Shaping a minibinder against the ribosomal silencing factor RsfS

The target is the ribosomal silencing factor RsfS from Pseudomonadota, a protein that keeps the two subunits of the bacterial ribosome from joining. The site is a patch of beta sheet together with the loops and helices around it.

Target sequence: MQAENLVKIVQDVLEERKGQRITTLDVQGKTSFTDYMVLVTGTSDRHLKSLCDYVSEKVKESGFKPLGREGDLGSDWILLDLGDVIVHAMTAQAREFYQLEKLWSVDRPKEIEQATA

The binder is a 94-residue helical protein with this starting sequence: HLTKKQVKELVQQFKNLAVLFSMVFKLKMKIIARKNGGSEEFIKEIEAATDKITKEFAKDVEKNGKTYEEMQELFDKYLDKLNELAAKVKEALQ

Here is the predicted structure of the unmutated complex.
């Protein structure tokens, strides 16, 4: 399964299950560990687990086996490893602390690089 | 041109990004170790090494990160250190 197709499946499930602030980071070329990180905010630890469980179930239906997970009920941050895609499910409090979306769009992102190249 | 406030905010964002990458790295190394007969003590050693590398980056970027480009260069070196650790982990499990 191509990583972009896997991202789409993940995004669709998270949206359907009321995940908030679904953000996809393209980390290709930054590390060999994965290609995409999909961040999602949930309203409770039960919601975080539910989001990850639904994603896991849906990717299994599409013929993909999740590789692993870190975190469970009581966690404010759950990781789901799908190989080329990592899902980060976080409570709003945990998500606000990290504020990671802006890093790829700060003053010198790819737009500035495009303009100078 | 970054203000002093913008530099401080950007440094914190890079530190947070490193935490995010370290958590992904630990999960992936744990999966590899479990598949290849690695002990729980070996996994704890990997996690401790990852934390040390991540803390060193946090100190480096706070002290030496003055521009986005400098912070990005420090972060890329941090990822290189994680890749080096990954290679050592895989070699140790052979």
């Amino acid at each position: 399964m191509q990583a972009e197709n896997l991202v789409k499946i993940v995004q669709d499930v998270l949206e359907e299950r009321k995940g908030q602030r679904i953000t996809t980071l393209d980390v290709q070329g930054k590390t060999s560990f994965t290609d995409y990180m999909v961040l999602v905010t949930g309203t409770s630890d039960r919601h975080l687990k539910s989001l990850c469980d639904y994603v896991s179930e849906k990717v299994k239906e599409s013929g993909f086996k999740p590789l692993g997970r870190e975190g469970d009920l009581g966690s404010d941050w759950i990781l789901l490893d799908l190989g080329d895609v990592i899902v980060h499910a976080m409570t709003a409090q945990a998500r606000e602390f990290y504020q990671l979306e802006k890093l790829w769009s700060v003053d010198r992102p790819k737009e500035i690089e495009q303009a100078t190249a | 041109h970054l203000t002093k406030k913008q530099v401080k905010e950007l440094v914190q964002q890079f530190k947070n990004l490193a935490v995010l990458f370290s958590m992904v790295f630990k999960l992936k190394m744990k999966i590899i170790a479990r598949k290849n007969g690695g002990s729980e003590e070996f996994i704890k050693e990997i996690e401790a090494a990852t934390d040390k590398i991540t803390k060193e980056f946090a100190k480096d970027v706070e002290k030496n990160g003055k521009t986005y480009e400098e912070m990005q260069e420090l972060f890329d070196k941090y990822l290189d250190k994680l890749n080096e650790l990954a290679a050592k982990v895989k070699e140790a499990l052979q």

On the target, the strands supply a largely nonpolar floor of M37, W77, L79, I86 and H88, bordered by the acidic E70 and D81. A target loop presents K30, T31, S32 and F33, and a helical stretch adds Y98, L100, L103 and W104. The binder lays helix 1 across this surface, with further contacts from helix 3.

All structures and outcomes here are computed, not measured. Each mutant is built on the best design so far, called the reference, and is compared with it. We begin with the starting design in that role.

Carrying Q13->L, the binder is predicted to bind like the reference. Q13, in helix 1, only grazes target K102, L103 and V106, whereas leucine settles against K102 and L103. The added nonpolar contact brings no net benefit, and the change is not kept.

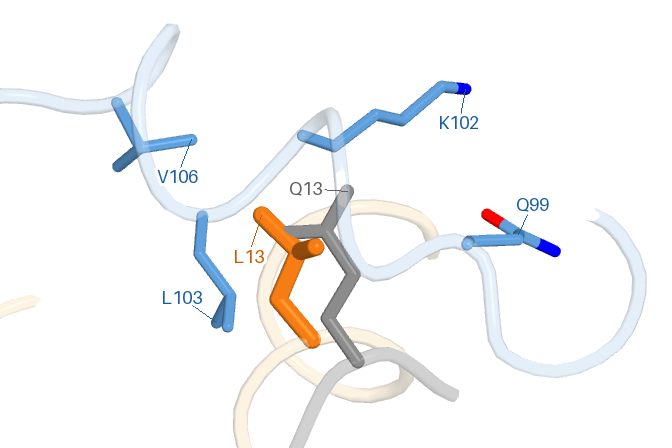
Q13->L is shown with the old side chain in gray, the new one in orange, and target Q99, K102, L103 and V106 in blue. Each close-up shows one of several predicted models, with close polar atoms joined by dashes; a bond that most other predictions lack is treated as absent in the text.

In terms of predicted binding, M23->R is an improvement over the reference. Both side chains reach from helix 1 to target W77 and L79, but arginine adds a hydrogen bond to the W77 backbone. Its long stem can stand in for methionine while its tip makes polar contacts, which plausibly explains the gain. Binder Q13 also picks up a hydrogen bond to the backbone of target L103. This mutant becomes the reference.

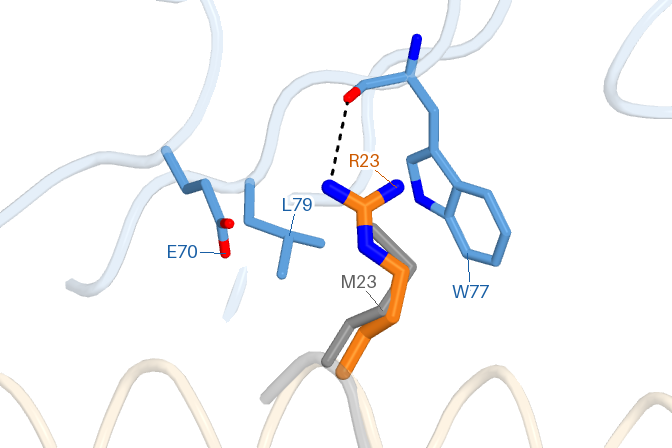
M23->R is shown with target E70, W77 and L79.

Introduce E47->N and what you get is no shift in predicted binding. The position lies in helix 2, where neither side chain makes lasting contact with the target. We keep E47.

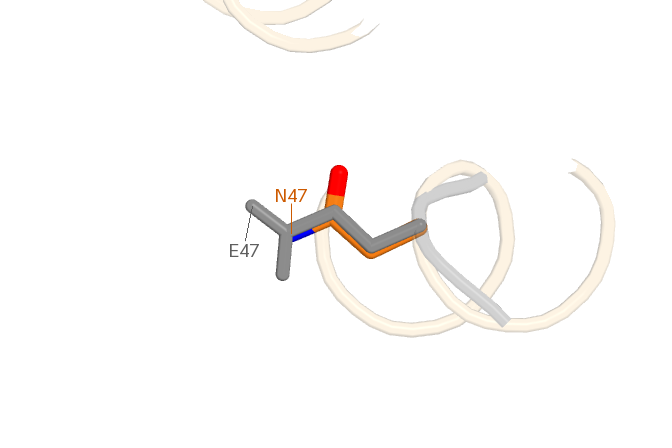
E47->N is shown with no target residue near enough to draw.

With the reference as the baseline, K28->Y sharply lowers predicted affinity. K28, in helix 1, forms a salt bridge with target D81, hydrogen bonds to the backbones of target F33 and G83, and lies against target F33, D81 and I86. The mutant cannot be placed reliably on the target, so its contacts are unknown. A bulky, neutral ring presumably cannot replace an ammonium group that satisfies an acid and backbone oxygens at once. K28 stays.

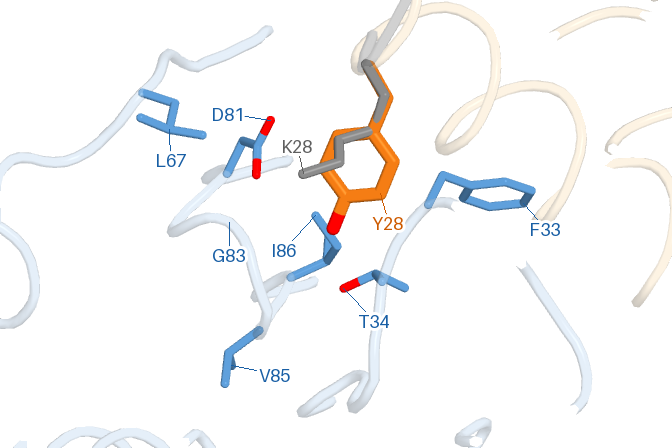
K28->Y is laid onto the reference pose, among target residues including F33, D81, G83 and I86.

The model says F14->L with L17->V weakens the interface. In helix 1, F14 rests on target L103, and L17 on target L103 and W104. Afterward, L14 has no lasting contact, and V17 meets target L100 and L103 but misses W104. The smaller side chains probably cover this nonpolar patch less well, though we cannot divide the loss between them. Neither is kept.

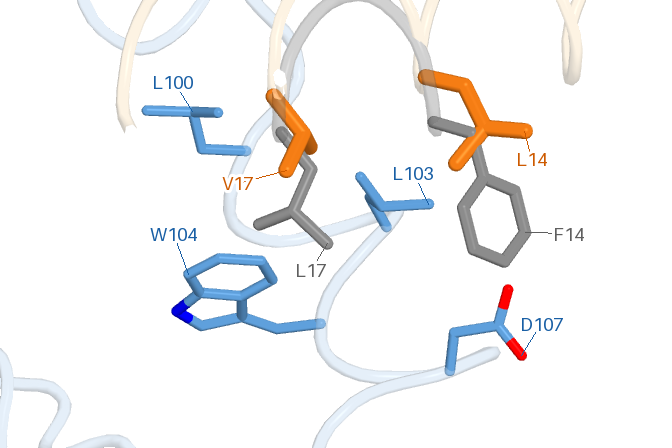
F14->L and L17->V are shown with target L100, L103, W104 and D107.

The Q13->T mutant looks like a wash in the prediction. Threonine still touches target L103, but gives up the hydrogen bond to its backbone and the contact with target K102. Since leucine is also tolerated here, position 13 seems to contribute little that is specific. The reference is unchanged.

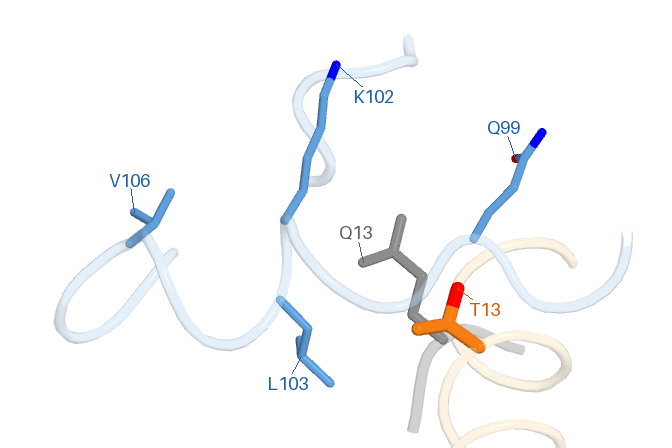
Q13->T is shown with target Q99, K102, L103 and V106.

Carrying A86->Q, the binder is expected to bind about as well as the reference. A86, in helix 3, just brushes target S32. Glutamine hydrogen bonds to that serine and leans on target F33. A new hydrogen bond often merely replaces one to water, which may be the case here. We keep A86.

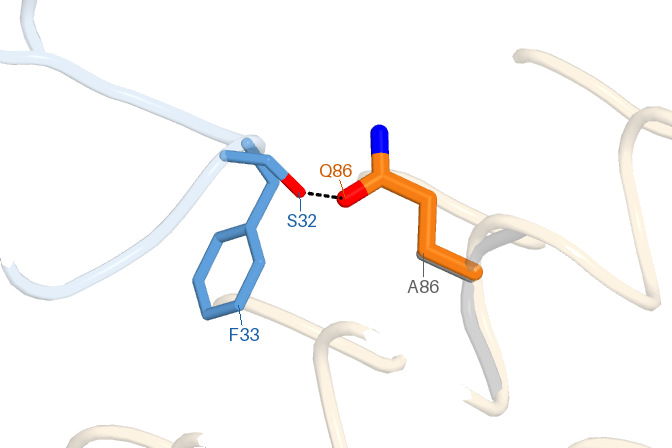
A86->Q is shown with target S32 and F33.

In terms of modelled binding, L79->N is neither a gain nor a loss. Binder L79, in helix 3, sits against target K30 and T31, and asparagine trades that packing for a hydrogen bond to the K30 backbone. Elsewhere, binder Y68 gains a hydrogen bond to target R108, while binder Q13 and N16 lose theirs to the target backbone. These exchanges may roughly cancel, and the leucine stays.

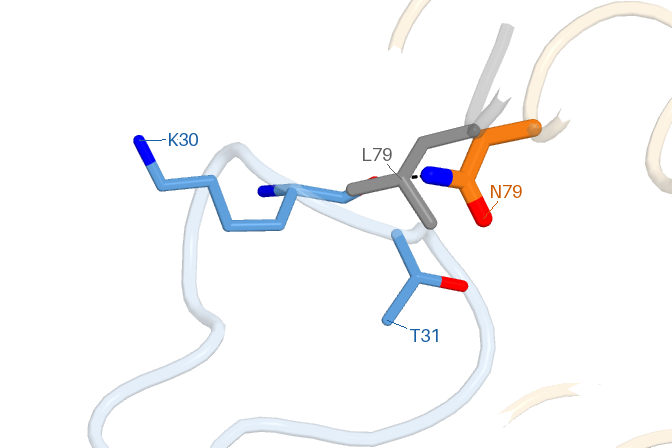
L79->N is shown with target K30 and T31.

Introduce V61->I and predicted binding holds steady. This is another helix 2 position where neither side chain engages the target, so the extra carbon has no obvious way to help. The change is dropped.

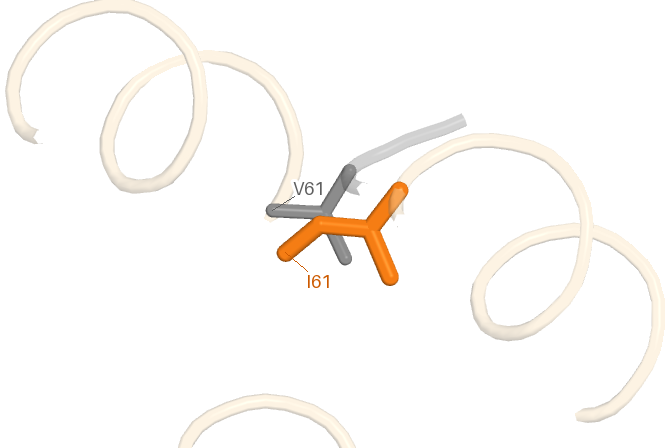
V61->I is shown with no target residue close enough to include.

Against the reference, N16->G with K35->A keeps predicted affinity at baseline. Both sit in helix 1. N16 lies against target Y98 and hydrogen bonds to its backbone, while glycine hardly reaches it. Alanine at 35 removes only a glancing contact with target L67. The contacts do not explain why the loss at Y98 is tolerated. Neither change is carried forward from this mutant.

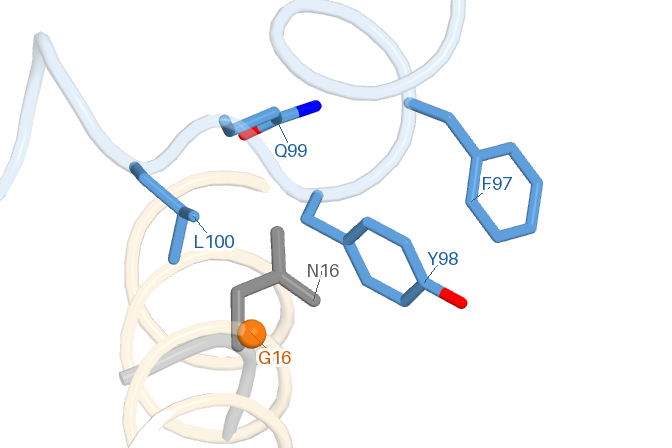
N16->G is shown with target F97, Y98, Q99 and L100.

The model says V24->A with K35->A greatly strengthens the interface. A24, in helix 1, touches the same target residues as valine does, F33, M37 and I86, and position 35 again loses its faint contact with target L67. Binder L20 now reaches target L39, and binder L27 reaches target R69. Binder R23 and K28 each lose a backbone hydrogen bond, and R23 now forms a salt bridge with target E70.

One reading is that a smaller residue at 24 lets the helix seat more snugly on the sheet. The previous mutant, which gains nothing while carrying K35->A, fits that reading, but neither change is tested alone. Both enter the new reference, alongside R23.

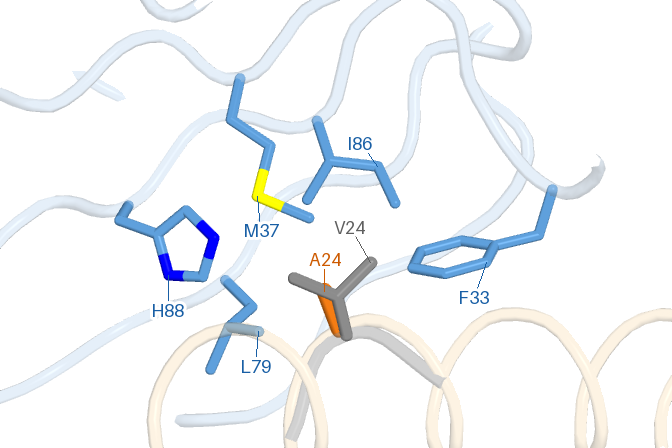
V24->A is shown with target F33, M37, L79, I86 and H88.

The mutant combining A24->S and L27->V looks like a step backward in the prediction. Serine hydrogen bonds to target H88 but loses target M37 and I86. One turn along helix 1, valine keeps target L79 and touches E70 in place of R69 and D81. Burying a hydroxyl in nonpolar surroundings could be costly, as could shortening the leucine. Both changes are discarded.

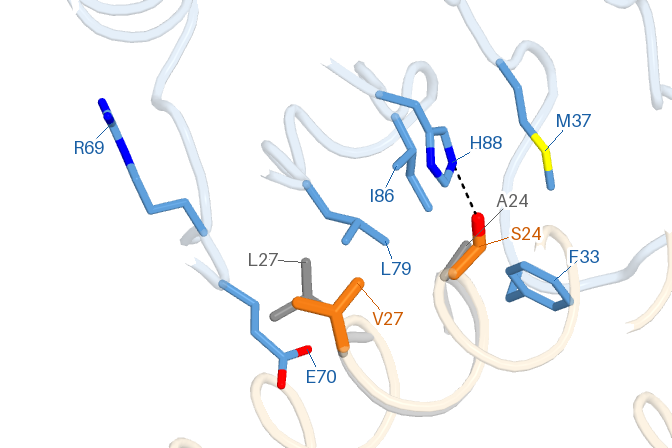
A24->S and L27->V are shown with target F33, M37, R69, E70, L79, I86 and H88.

Carrying R23->M and A24->S, the binder is predicted to bind worse than the reference. Methionine preserves the packing against target W77 and L79 but cannot form the salt bridge with target E70, which pairs with binder K30 instead. Serine again bonds to target H88 and loses M37. The result agrees with the earlier preference for arginine, although serine may share the responsibility. The reference stands.

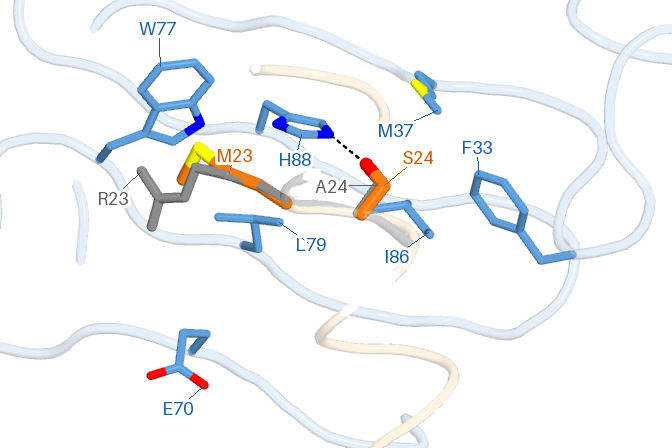
R23->M and A24->S are shown with target F33, M37, E70, W77, L79, I86 and H88.

In terms of computed binding, F21->Y with L79->K is a step backward. F21, in helix 1, nestles among target V27, T31 and M37, and tyrosine exchanges T31 for F33. Lysine at binder position 79 retains only a trace of the leucine's contact with target T31. The whole binder shifts, and its F14 and L17 lose target L103 and W104, respectively. The added hydroxyl may fit poorly, or the added charge may be unwelcome near target K30. We keep neither.

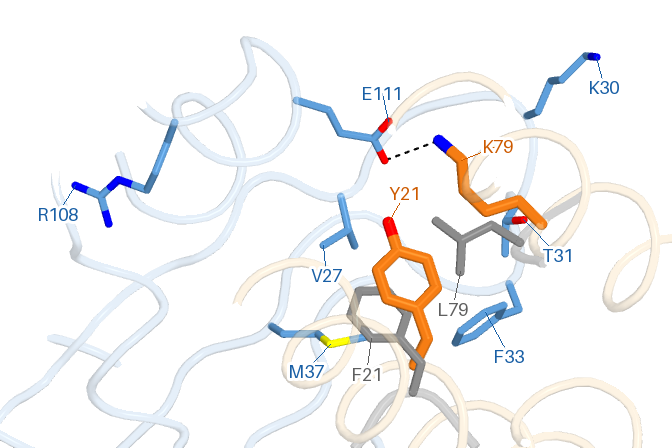
F21->Y and L79->K are shown with target residues including V27, K30, T31, F33 and M37.

Introduce L17->E and what you get is about the same predicted binding. Leucine contacts target L100, L103 and W104. Glutamate keeps the latter two, hydrogen bonds to W104 and forms a salt bridge with target R108. These polar partners may just repay the cost of bringing a charge into the interface. L17 remains.

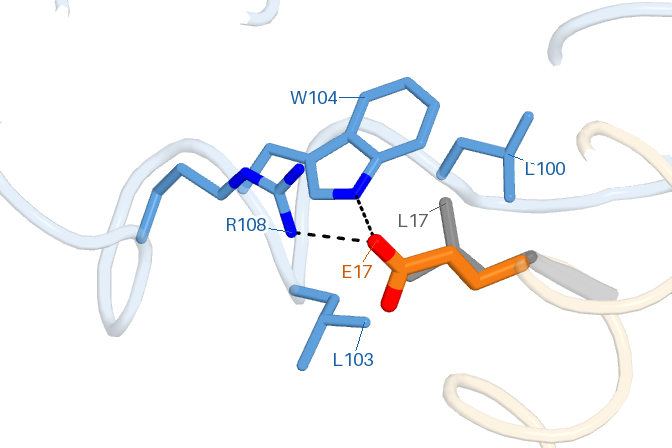
L17->E is shown with target L100, L103, W104 and R108.

With the reference as the baseline, L27->A lowers predicted affinity. Leucine spans target R69, L79 and D81, while alanine touches target E70 and L79. Binder K30 and R34 gain salt bridges with target E70, but binder A24 loses target F33 and binder F14 loses target L103. The leucine's bulk appears to be worth more than the new charge pairs, and it stays.

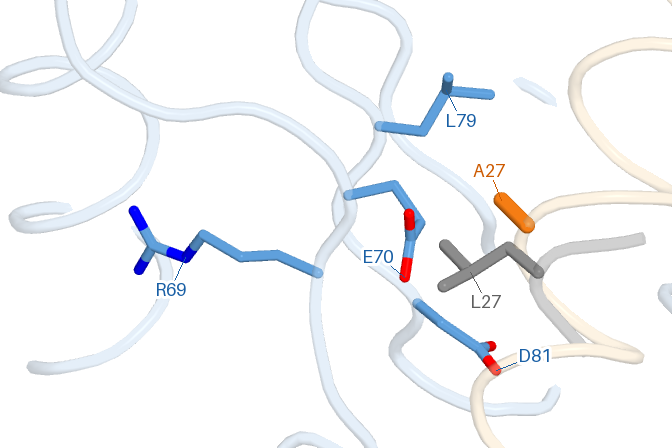
L27->A is shown with target R69, E70, L79 and D81.

The model says R23->I with Q72->R severely weakens the interface. Isoleucine lies against target W77, L79 and H88 but forfeits the salt bridge with target E70. In helix 3, Q72 only skims target K30, and arginine puts a positive charge beside that lysine. Lost attraction and new repulsion are both plausible causes, and this pair cannot separate them. Both changes are rejected.

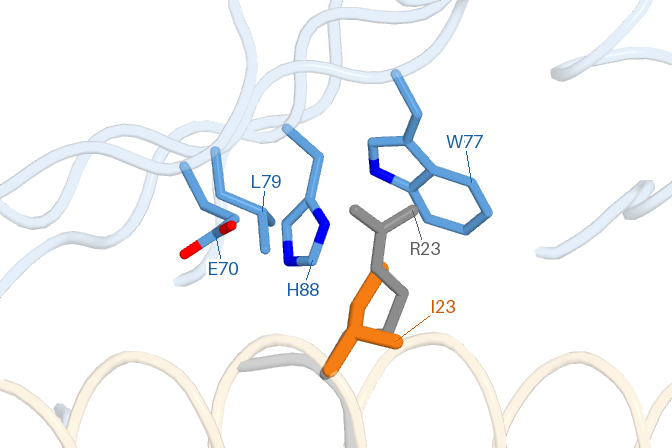
R23->I is shown with target E70, W77, L79 and H88.

The L79->Y mutant looks level with the reference in the prediction. The ring keeps the leucine's contact with target T31 and adds target K30. Like the asparagine result, this suggests that the position accepts quite different neutral side chains. The change is not adopted.

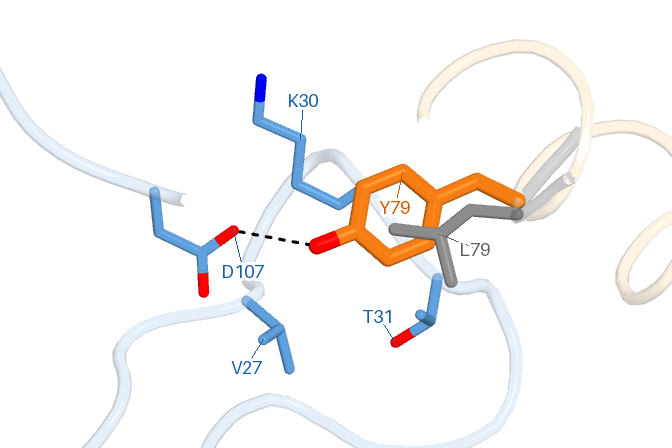
L79->Y is shown with target V27, K30, T31 and D107.

The best design overall carries M23->R, V24->A and K35->A. It is predicted to bind far better than the starting design, and its interface is modelled with confidence.

Final sequence: HLTKKQVKELVQQFKNLAVLFSRAFKLKMKIIARANGGSEEFIKEIEAATDKITKEFAKDVEKNGKTYEEMQELFDKYLDKLNELAAKVKEALQ

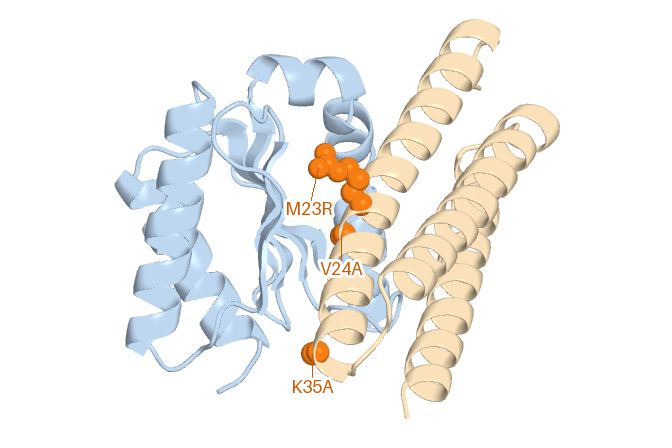
The final complex is shown with the target in pale blue, the binder in pale orange, and the side chains that differ from the start as orange spheres.

The predictions favor a binder that lays a mostly nonpolar helix face on the target's sheet. Binder L20 and F21 cover the area around target M37, and a leucine at 27 reaches across to target R69 and D81. Between them, the best design has a small, nonpolar alanine at 24. Binder F14 and L17 cover the patch around target L103, although glutamate also serves at 17, where it finds polar partners.

Beside this core, the predictions favor long, positive side chains facing the target's acids: binder R23 for target E70, and binder K28 for target D81 and the nearby backbone. Binder positions 13, 47, 61 and 86 tolerate the changes tried, as does 79 with neutral residues.

The predictions argue most directly against an aromatic ring in place of binder K28 and against trimming L27. With less certainty, because the evidence comes from paired changes, they also disfavor isoleucine at 23, hydroxyls at 21 or 24, shrinking 14 and 17 together, and positive charges on helix 3 near target K30.